The target was a response regulatory domain-containing protein from unclassified Candidatus Omnitrophota.

Target sequence: MAKILLVDDDVEFGIAFSKILKSEGHKPAVALNTAEGLKTLGKEKFDIIFADLSMPGENGLVLLEKSKKGFPDIPVVMITAFGDWDVYAKAIEKGAVKFVNKPVKKEEIVQIIKDVLAP

Starting nanobody, numbered sequentially: QVQLQESGGGLVQAGGSLRLSCAASGHTSRIRLVGWFRQAPGKEREFVGAIRWIDDRTSYADSVKDRFTISRDNAKNTVYLEMNNLKPEDTAVYYCAALVVTSSYGDSETFQVYWGQGTQVTVSS

Co-folded model of the target and the binder:
Amino acid sequence: MAKILLVDDDVEFGIAFSKILKSEGHKPAVALNTAEGLKTLGKEKFDIIFADLSMPGENGLVLLEKSKKGFPDIPVVMITAFGDWDVYAKAIEKGAVKFVNKPVKKEEIVQIIKDVLAP
Amino acid sequence: QVQLQESGGGLVQAGGSLRLSCAASGHTSRIRLVGWFRQAPGKEREFVGAIRWIDDRTSYADSVKDRFTISRDNAKNTVYLEMNNLKPEDTAVYYCAALVVTSSYGDSETFQVYWGQGTQVTVSS
């Protein structure tokens, strides 16, 4: 069981993502933007952050940067809608180590969590 | 798994040139993107430029645009960073990083970043 934060402005994706995580025995929380995500990180402990790069502005990159500074032990998995390589490079610059592209499948989410939490 | 090894760093006078190499080994067919990054003492790591594996399209940070060129040798699985008209502010440890596909389910792909060990570039005035 892992406590997992998703930061994504897509409400329908958040609902679907949460259902998948609950069905796999995990505890999801969803934030719709960076400010909400950072507030949630300050209130609760999380094992993994999933953050959407396609949120308006550089919201996903700001979340990545601030979470790495404030919560450096929490791995961040970046979610991309359509990969633009300069966006990948900016995220890598700020410490992203793992990415998954949309549409995200249940099997991919399960595998990512297993890989990230592996001893 | 992908392993990356940088080489070609050293000491050079301002206005000079160096060519860095990033040799990739392991599951190199899964590489999608290779980027160059640098970290100067007391500064945060910054993006220098990248090459897309499928079509060799490149992009560069504004600070190095028109002075640095990235290219690739497919036969050797090696990416080059050719640095011209070097300036003291280019002094840094230079790293290559690869974005590598580690799993896929249908259209959903997961990517992992692998880093090289870095190579020092020092530009004297």

All structures and binding effects described here were computed, not measured.

## Mutant 1

The mutations were arginine 57 to alanine, serine 108 to lysine and glutamate 109 to aspartate. Binder Arg57 had no steady contact, while in CDR3, Ser108 hydrogen-bonded to the backbone of target Pro103 and Glu109 paired backbones with target Asn101. The binder was predicted to hold the target far less firmly than the reference, initially the starting design. No reliable pose emerged, leaving the cause open.

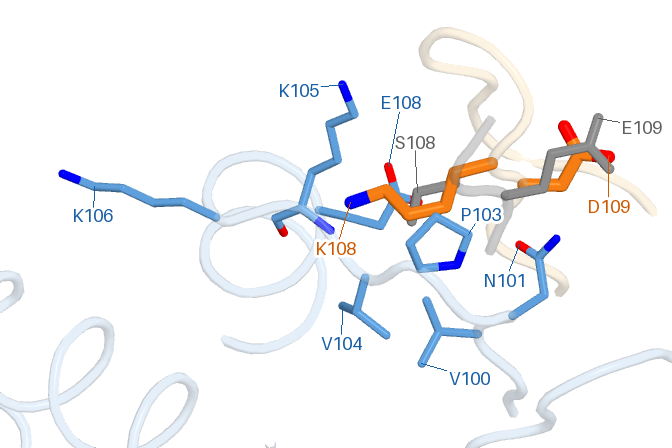
Serine 108 to lysine and glutamate 109 to aspartate, overlaid on the reference pose near target Asn101 and Lys105, with old side chains gray, new ones orange and target residues blue. Only one of the repeated predictions is pictured each time, with dashes for its possible hydrogen bonds; a bond that most other predictions lack is treated as absent in the text.

## Mutant 2

In CDR3, glycine 106 to threonine joined aspartate 107 to serine and serine 108 to asparagine. Gly106 had grazed target Lys105, while Asp107 and Ser108 both touched target Pro103. Predicted binding fell sharply. Binder Thr106 gained a hydrogen bond to target Glu108, but both Pro103 contacts vanished and neighbouring contacts loosened, suggesting a disturbed loop.

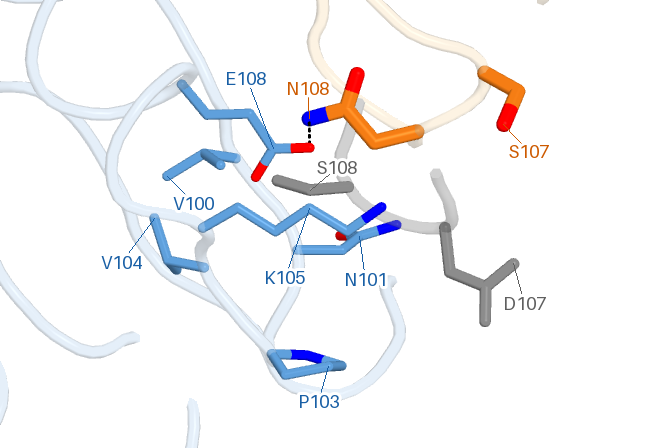
Aspartate 107 to serine and serine 108 to asparagine near target Asn101, Pro103 and Glu108.

## Mutant 3

This mutant combined leucine 99 to valine, serine 108 to glutamate and threonine 110 to lysine. Binder Leu99 had rested against target Tyr88 and Phe99, and both Ser108 and Thr110 against target Glu108. If tested, it was expected to finish far behind the reference. The complex could not be modelled confidently; lost hydrophobic contact and repulsion from target Glu108 were both possible.

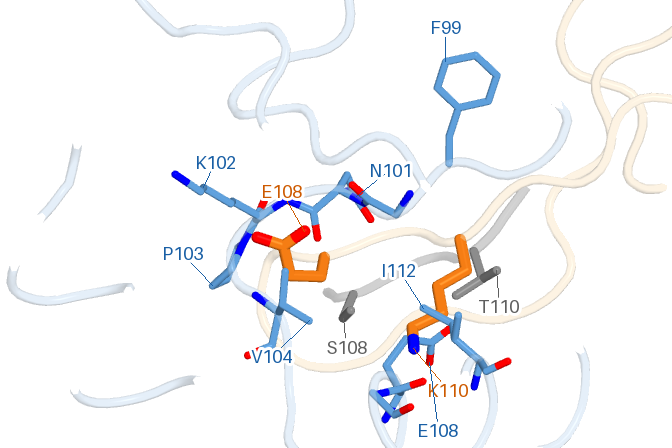
Serine 108 to glutamate and threonine 110 to lysine, overlaid on the reference pose near target Pro103, Glu108 and Ile112.

## Mutant 4

The mutations were serine 59 to aspartate, serine 103 to asparagine and aspartate 107 to serine. Binder Ser59, in CDR2, had brushed target Trp85; Ser103 had hydrogen-bonded to target Glu108, and Asp107 through its backbone to target Asn101. The mutant looked like a step backward in prediction. Neither Asn103 nor Ser107 kept its bond, which may explain the decline.

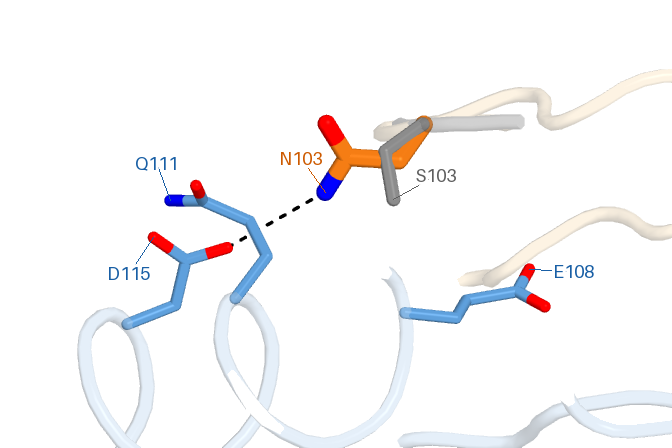
Serine 103 to asparagine near target Glu108, Gln111 and Asp115.

## Mutant 5

Serine 59 to threonine came with serine 103 to threonine and phenylalanine 111 to aspartate. The serines had met target Trp85 and Glu108 respectively, and Phe111 had lain against target Phe99 and Asn101. The modelled binder held the target less firmly. Thr59 packed against Trp85 and Thr103 kept its hydrogen bond, but Asp111 retained only backbone pairing with target Phe99. Trading a ring for a charge on an aromatic surface was the likeliest cost.

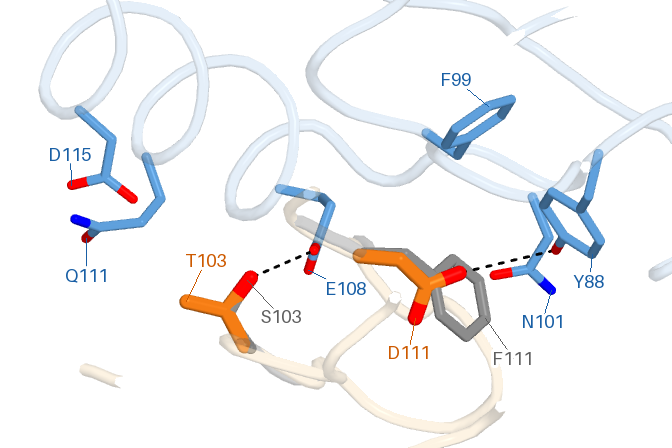
Phenylalanine 111 to aspartate and serine 103 to threonine near target Tyr88, Phe99 and Glu108.

## Mutant 6

Leucine 99 to serine was paired with valine 113 to threonine. Between them, these CDR3 residues had covered target Tyr88, Ile92, Val97 and Phe99. The prediction had binding down steeply, with no dependable pose. Both mutations put hydroxyls against a hydrophobic patch, where shedding water would probably go unrewarded.

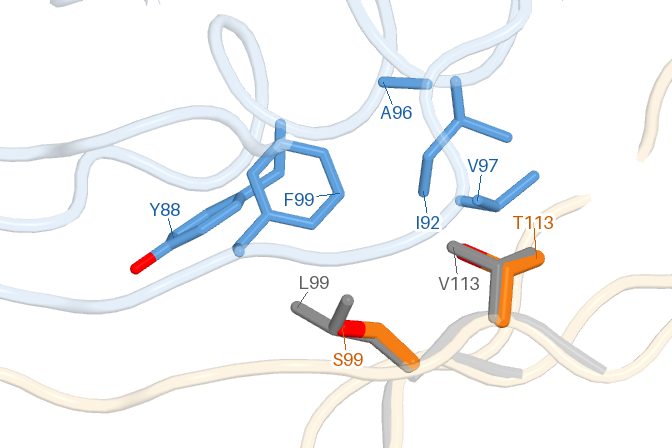
Leucine 99 to serine and valine 113 to threonine, overlaid on the reference pose near target Tyr88, Ile92 and Phe99.

## Mutant 7

The only mutation was threonine 102 to isoleucine, at a CDR3 position that had skimmed target Lys98. It was expected to come out ahead of the reference, and replaced it. Ile102 touched Lys98 just as lightly, so the contacts did not explain the gain.

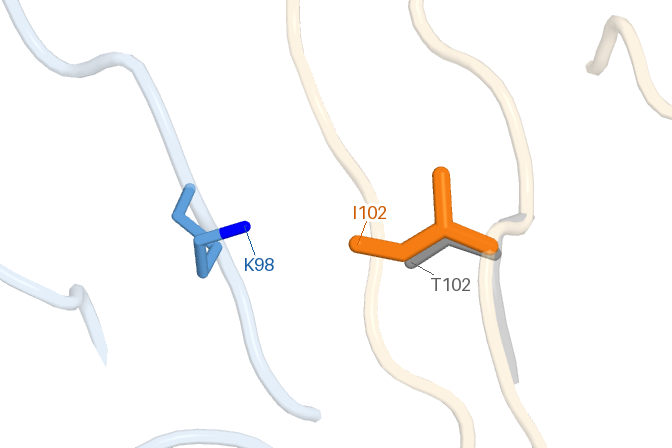
Threonine 102 to isoleucine beside target Lys98.

## Mutant 8

Leucine 33 to phenylalanine, in CDR1, accompanied glutamate 109 to asparagine. Leu33 had touched only target Trp85, and Glu109 had bonded to target Asn101 through its backbone. The computed result looked like an improvement, and both mutations entered the reference. The larger Phe33 also reached target Tyr88 and Ile92, while Asn109 added a side-chain hydrogen bond to Asn101. Either could have supplied the gain.

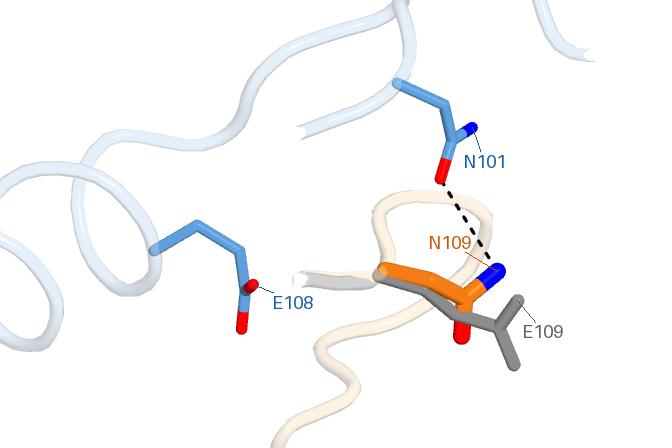
Glutamate 109 to asparagine near target Asn101 and Glu108.

## Mutant 9

Serine 59 to aspartate was tried alone, where the serine now rested on target Trp85. The binder was predicted to hold the target about as firmly, and the reference stayed. Asp59 kept that contact, suggesting a tolerant position and pointing to the other mutations in mutant 4.

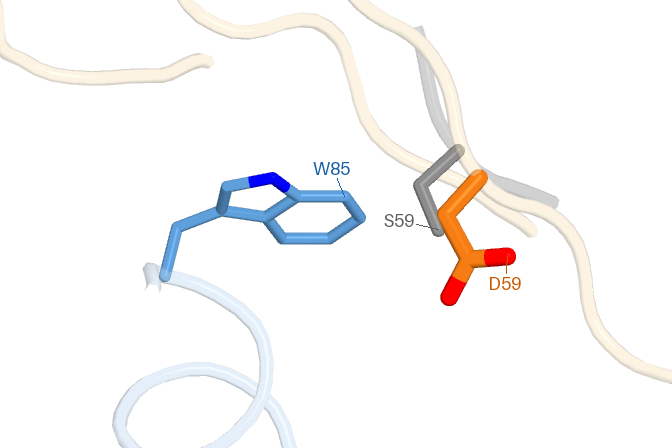
Serine 59 to aspartate beside target Trp85.

## Mutant 10

Serine 108 to histidine replaced a residue that had touched target Lys105 and bonded to the backbone of target Pro103. Computed binding dropped heavily. His108 leaned on Pro103 without the hydrogen bond, binder Asp107 lost its contacts, and binder Ser103 released target Glu108. This isolated mutation suggested that serine's small size and hydroxyl helped seat the surrounding loop.

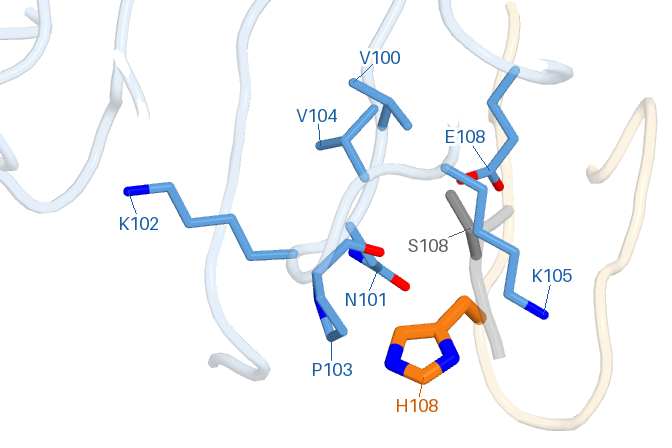
Serine 108 to histidine near target Pro103, Lys105 and Glu108.

## Mutant 11

The mutations were isoleucine 51 to valine, tyrosine 105 to asparagine and valine 113 to glutamate. Binder Ile51 had no stable contact, Tyr105 had lain along target Glu107 and Glu108, and Val113 against target Ile92 and Val97. The mutant was expected to trail the reference badly. No convincing pose formed, and a charge on the hydrophobic patch was one plausible cause.

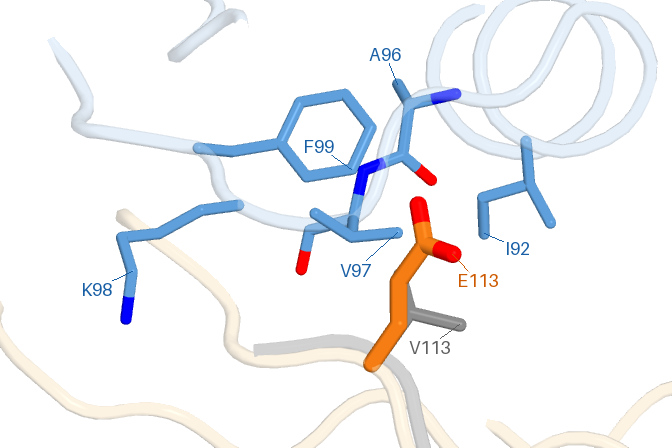
Valine 113 to glutamate, overlaid on the reference pose near target Ile92, Val97 and Phe99.

## Mutant 12

Isoleucine 102 to lysine changed a residue in glancing contact with target Lys98 and Asp115. In the model, this looked like a setback. Lys102 found no lasting partner, and binder Asn109 lost its side-chain bond to target Asn101. Repulsion from Lys98 may have contributed, or the loop may have preferred the branching shared by threonine and isoleucine.

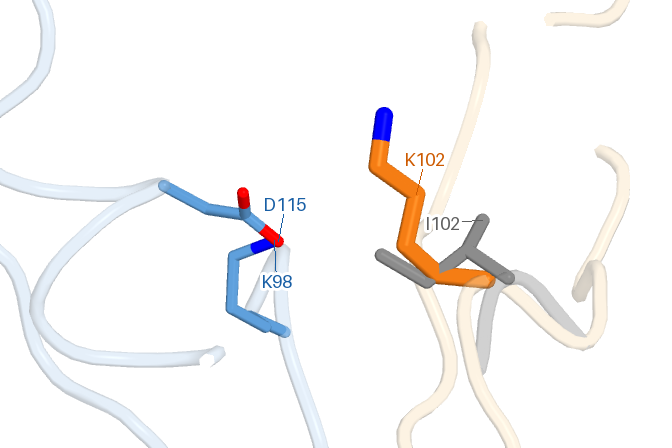
Isoleucine 102 to lysine near target Lys98 and Asp115.

## Mutant 13

Phenylalanine 33 to leucine came with serine 108 to methionine and threonine 110 to tyrosine. Phe33 had spanned target Trp85, Tyr88 and Ile92, while Ser108 and Thr110 had bonded to target Pro103 and Glu108 respectively. The predicted hold was weaker. Met108 found target Val100 and Val104, and Tyr110 bonded to target Lys98 and Asp115. These gains apparently could not offset losing both original bonds and Leu33 reaching only Trp85.

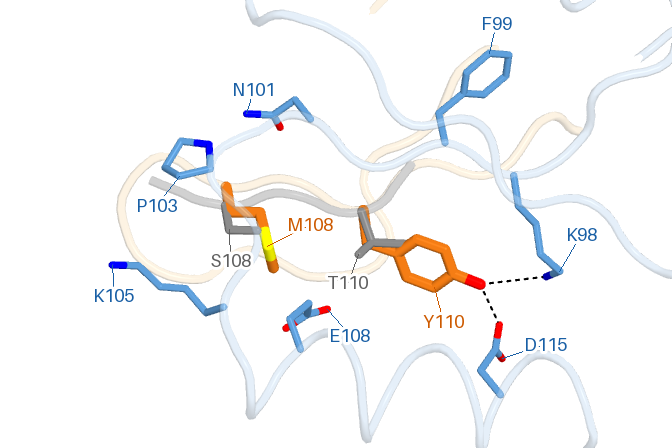
Serine 108 to methionine and threonine 110 to tyrosine near target Lys98, Pro103 and Asp115.

## Mutant 14

This mutant carried arginine 57 to tyrosine, aspartate 107 to asparagine and valine 113 to glutamate. The old residues had, respectively, grazed target Trp85, met target Asn101 and Pro103, and covered target Ile92 and Val97. Predicted binding was far down, without a trustworthy pose. Binder Glu113, shared with mutant 11, was again a suspect but was never isolated.

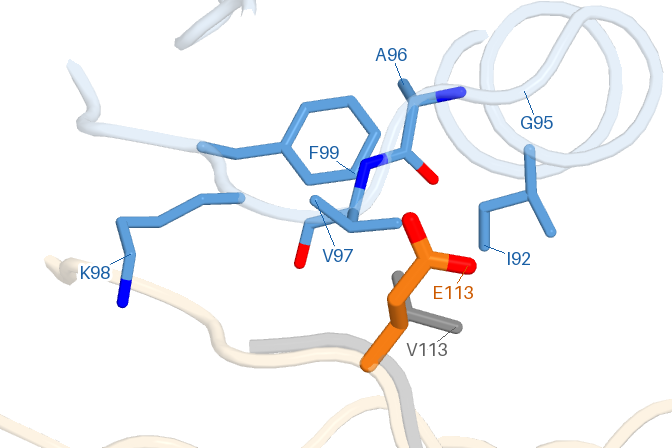
Valine 113 to glutamate, overlaid on the reference pose near target Ile92, Ala96 and Val97.

## Mutant 15

Threonine 110 to serine was paired with glutamine 112 to serine. Their side chains had hydrogen-bonded to target Glu108 and the backbone of target Val97 respectively, and both touched target Lys98. The mutant was expected to land behind the reference. Ser110 bonded to Glu108 only through its backbone, Ser112 kept only Lys98, and several bonds to target Asn101 disappeared. The smaller side chains probably braced CDR3 less well.

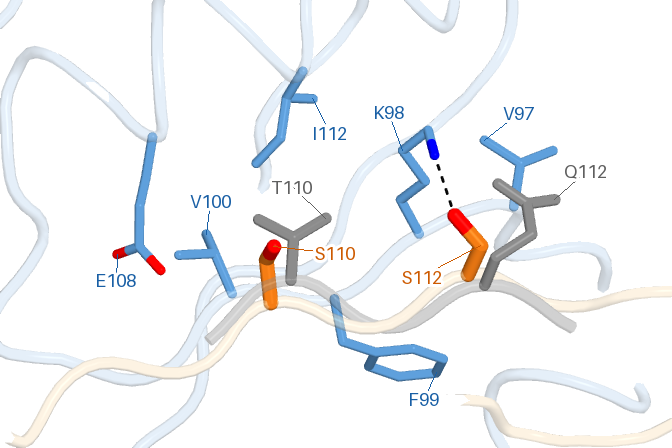
Threonine 110 to serine and glutamine 112 to serine near target Val97, Lys98 and Glu108.

## Mutant 16

The mutations were alanine 50 to proline, in CDR2, and serine 104 to aspartate, in CDR3. The old residues had only brushed target Trp85 and Glu108 respectively. The prediction looked like a large step backward. Neither replacement held a contact, and CDR3 traded some bonds to target Asn101 for new ones. Proline may have strained its strand, or aspartate been repelled by Glu108.

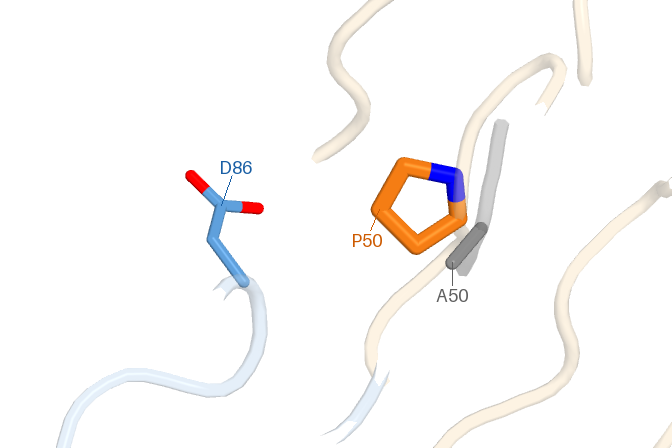
Alanine 50 to proline near target Asp86.

## Mutant 17

Serine 59 to tryptophan joined tyrosine 105 to histidine and phenylalanine 111 to tyrosine. Binder Ser59 had touched target Trp85; Tyr105, target Glu107 and Glu108; and Phe111, target Phe82, Phe99 and Asn101. The binder was predicted to hold the target more firmly, and all three entered the reference. Trp59 covered target Trp85 and Asp86, and His105 added hydrogen bonds to target Glu108. Tyr111 left Phe82 but reached target Trp85 and Tyr88 and bonded to Asn101. Broader aromatic packing and the added bonds probably helped, though no mutation could be credited alone.

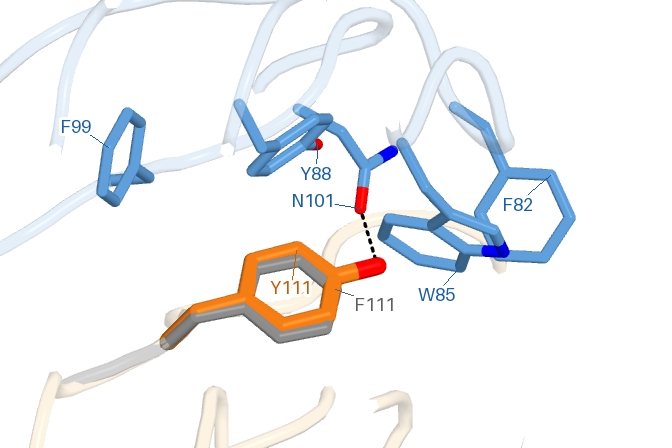
Phenylalanine 111 to tyrosine near target Trp85, Tyr88, Phe99 and Asn101.

## Mutant 18

The mutations were leucine 99 to glycine, serine 108 to arginine and asparagine 109 to leucine. Binder Leu99 had met target Trp85, Tyr88 and Phe99; Ser108 had bonded to the backbones of target Pro103 and Lys105, and Asn109 to target Asn101. Modelled binding fell a long way, and no credible pose remained. Each mutation removed an interacting side chain, so any could have contributed.

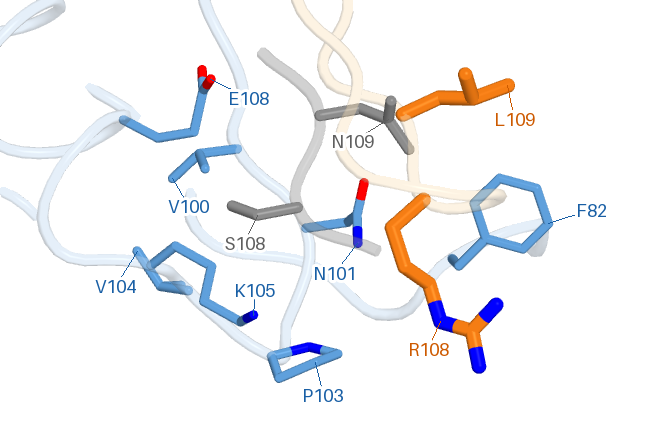
Serine 108 to arginine and asparagine 109 to leucine, overlaid on the reference pose near target Asn101, Pro103 and Lys105.

## What the predictions favored

Mutant 17 was the best design, with a confidently modelled interface and predicted binding far above the start. It carried Phe33, Trp59, Ile102, His105, Asn109 and Tyr111.

Final sequence: QVQLQESGGGLVQAGGSLRLSCAASGHTSRIRFVGWFRQAPGKEREFVGAIRWIDDRTWYADSVKDRFTISRDNAKNTVYLEMNNLKPEDTAVYYCAALVVISSHGDSNTYQVYWGQGTQVTVSS

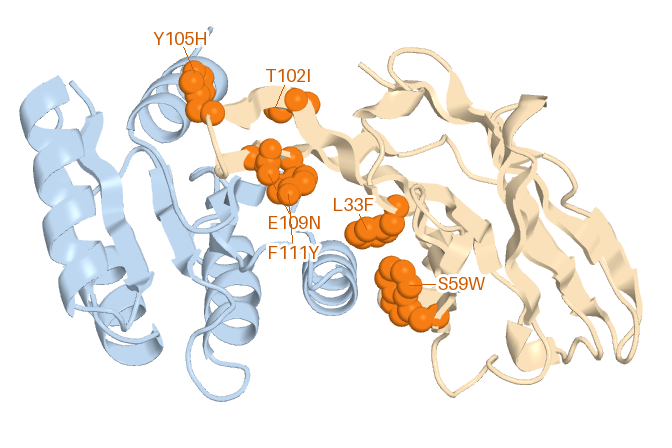
The final complex, with the target pale blue, the binder pale orange and side chains that differ from the start as orange spheres.

The predictions favored aromatic and aliphatic cover for target Trp85, Tyr88, Ile92 and Phe99. Binder Phe33, Trp59, Leu99, Tyr111 and Val113 supplied it, supported by framework Phe37, Phe47 and Trp115. Every mutant that shrank binder Leu99 or made position 111 or 113 small and polar or acidic fared worse, though each carried other mutations.

They also favored CDR3 pairing backbones with target Val97, Phe99 and Asn101 through binder positions 113, 111 and 109. Binder Asn109, Tyr111 and Gln112 added side-chain hydrogen bonds along that strand, while Ser103, His105 and Thr110 offered donors to target Glu108.

Binder Ser108 was best left small and able to bond to the target backbone: every mutant replacing it declined, including histidine alone. Replacing binder Asp107 or Thr110 also accompanied losses. At binder position 102, the predictions favored isoleucine over threonine, and lysine was one to avoid.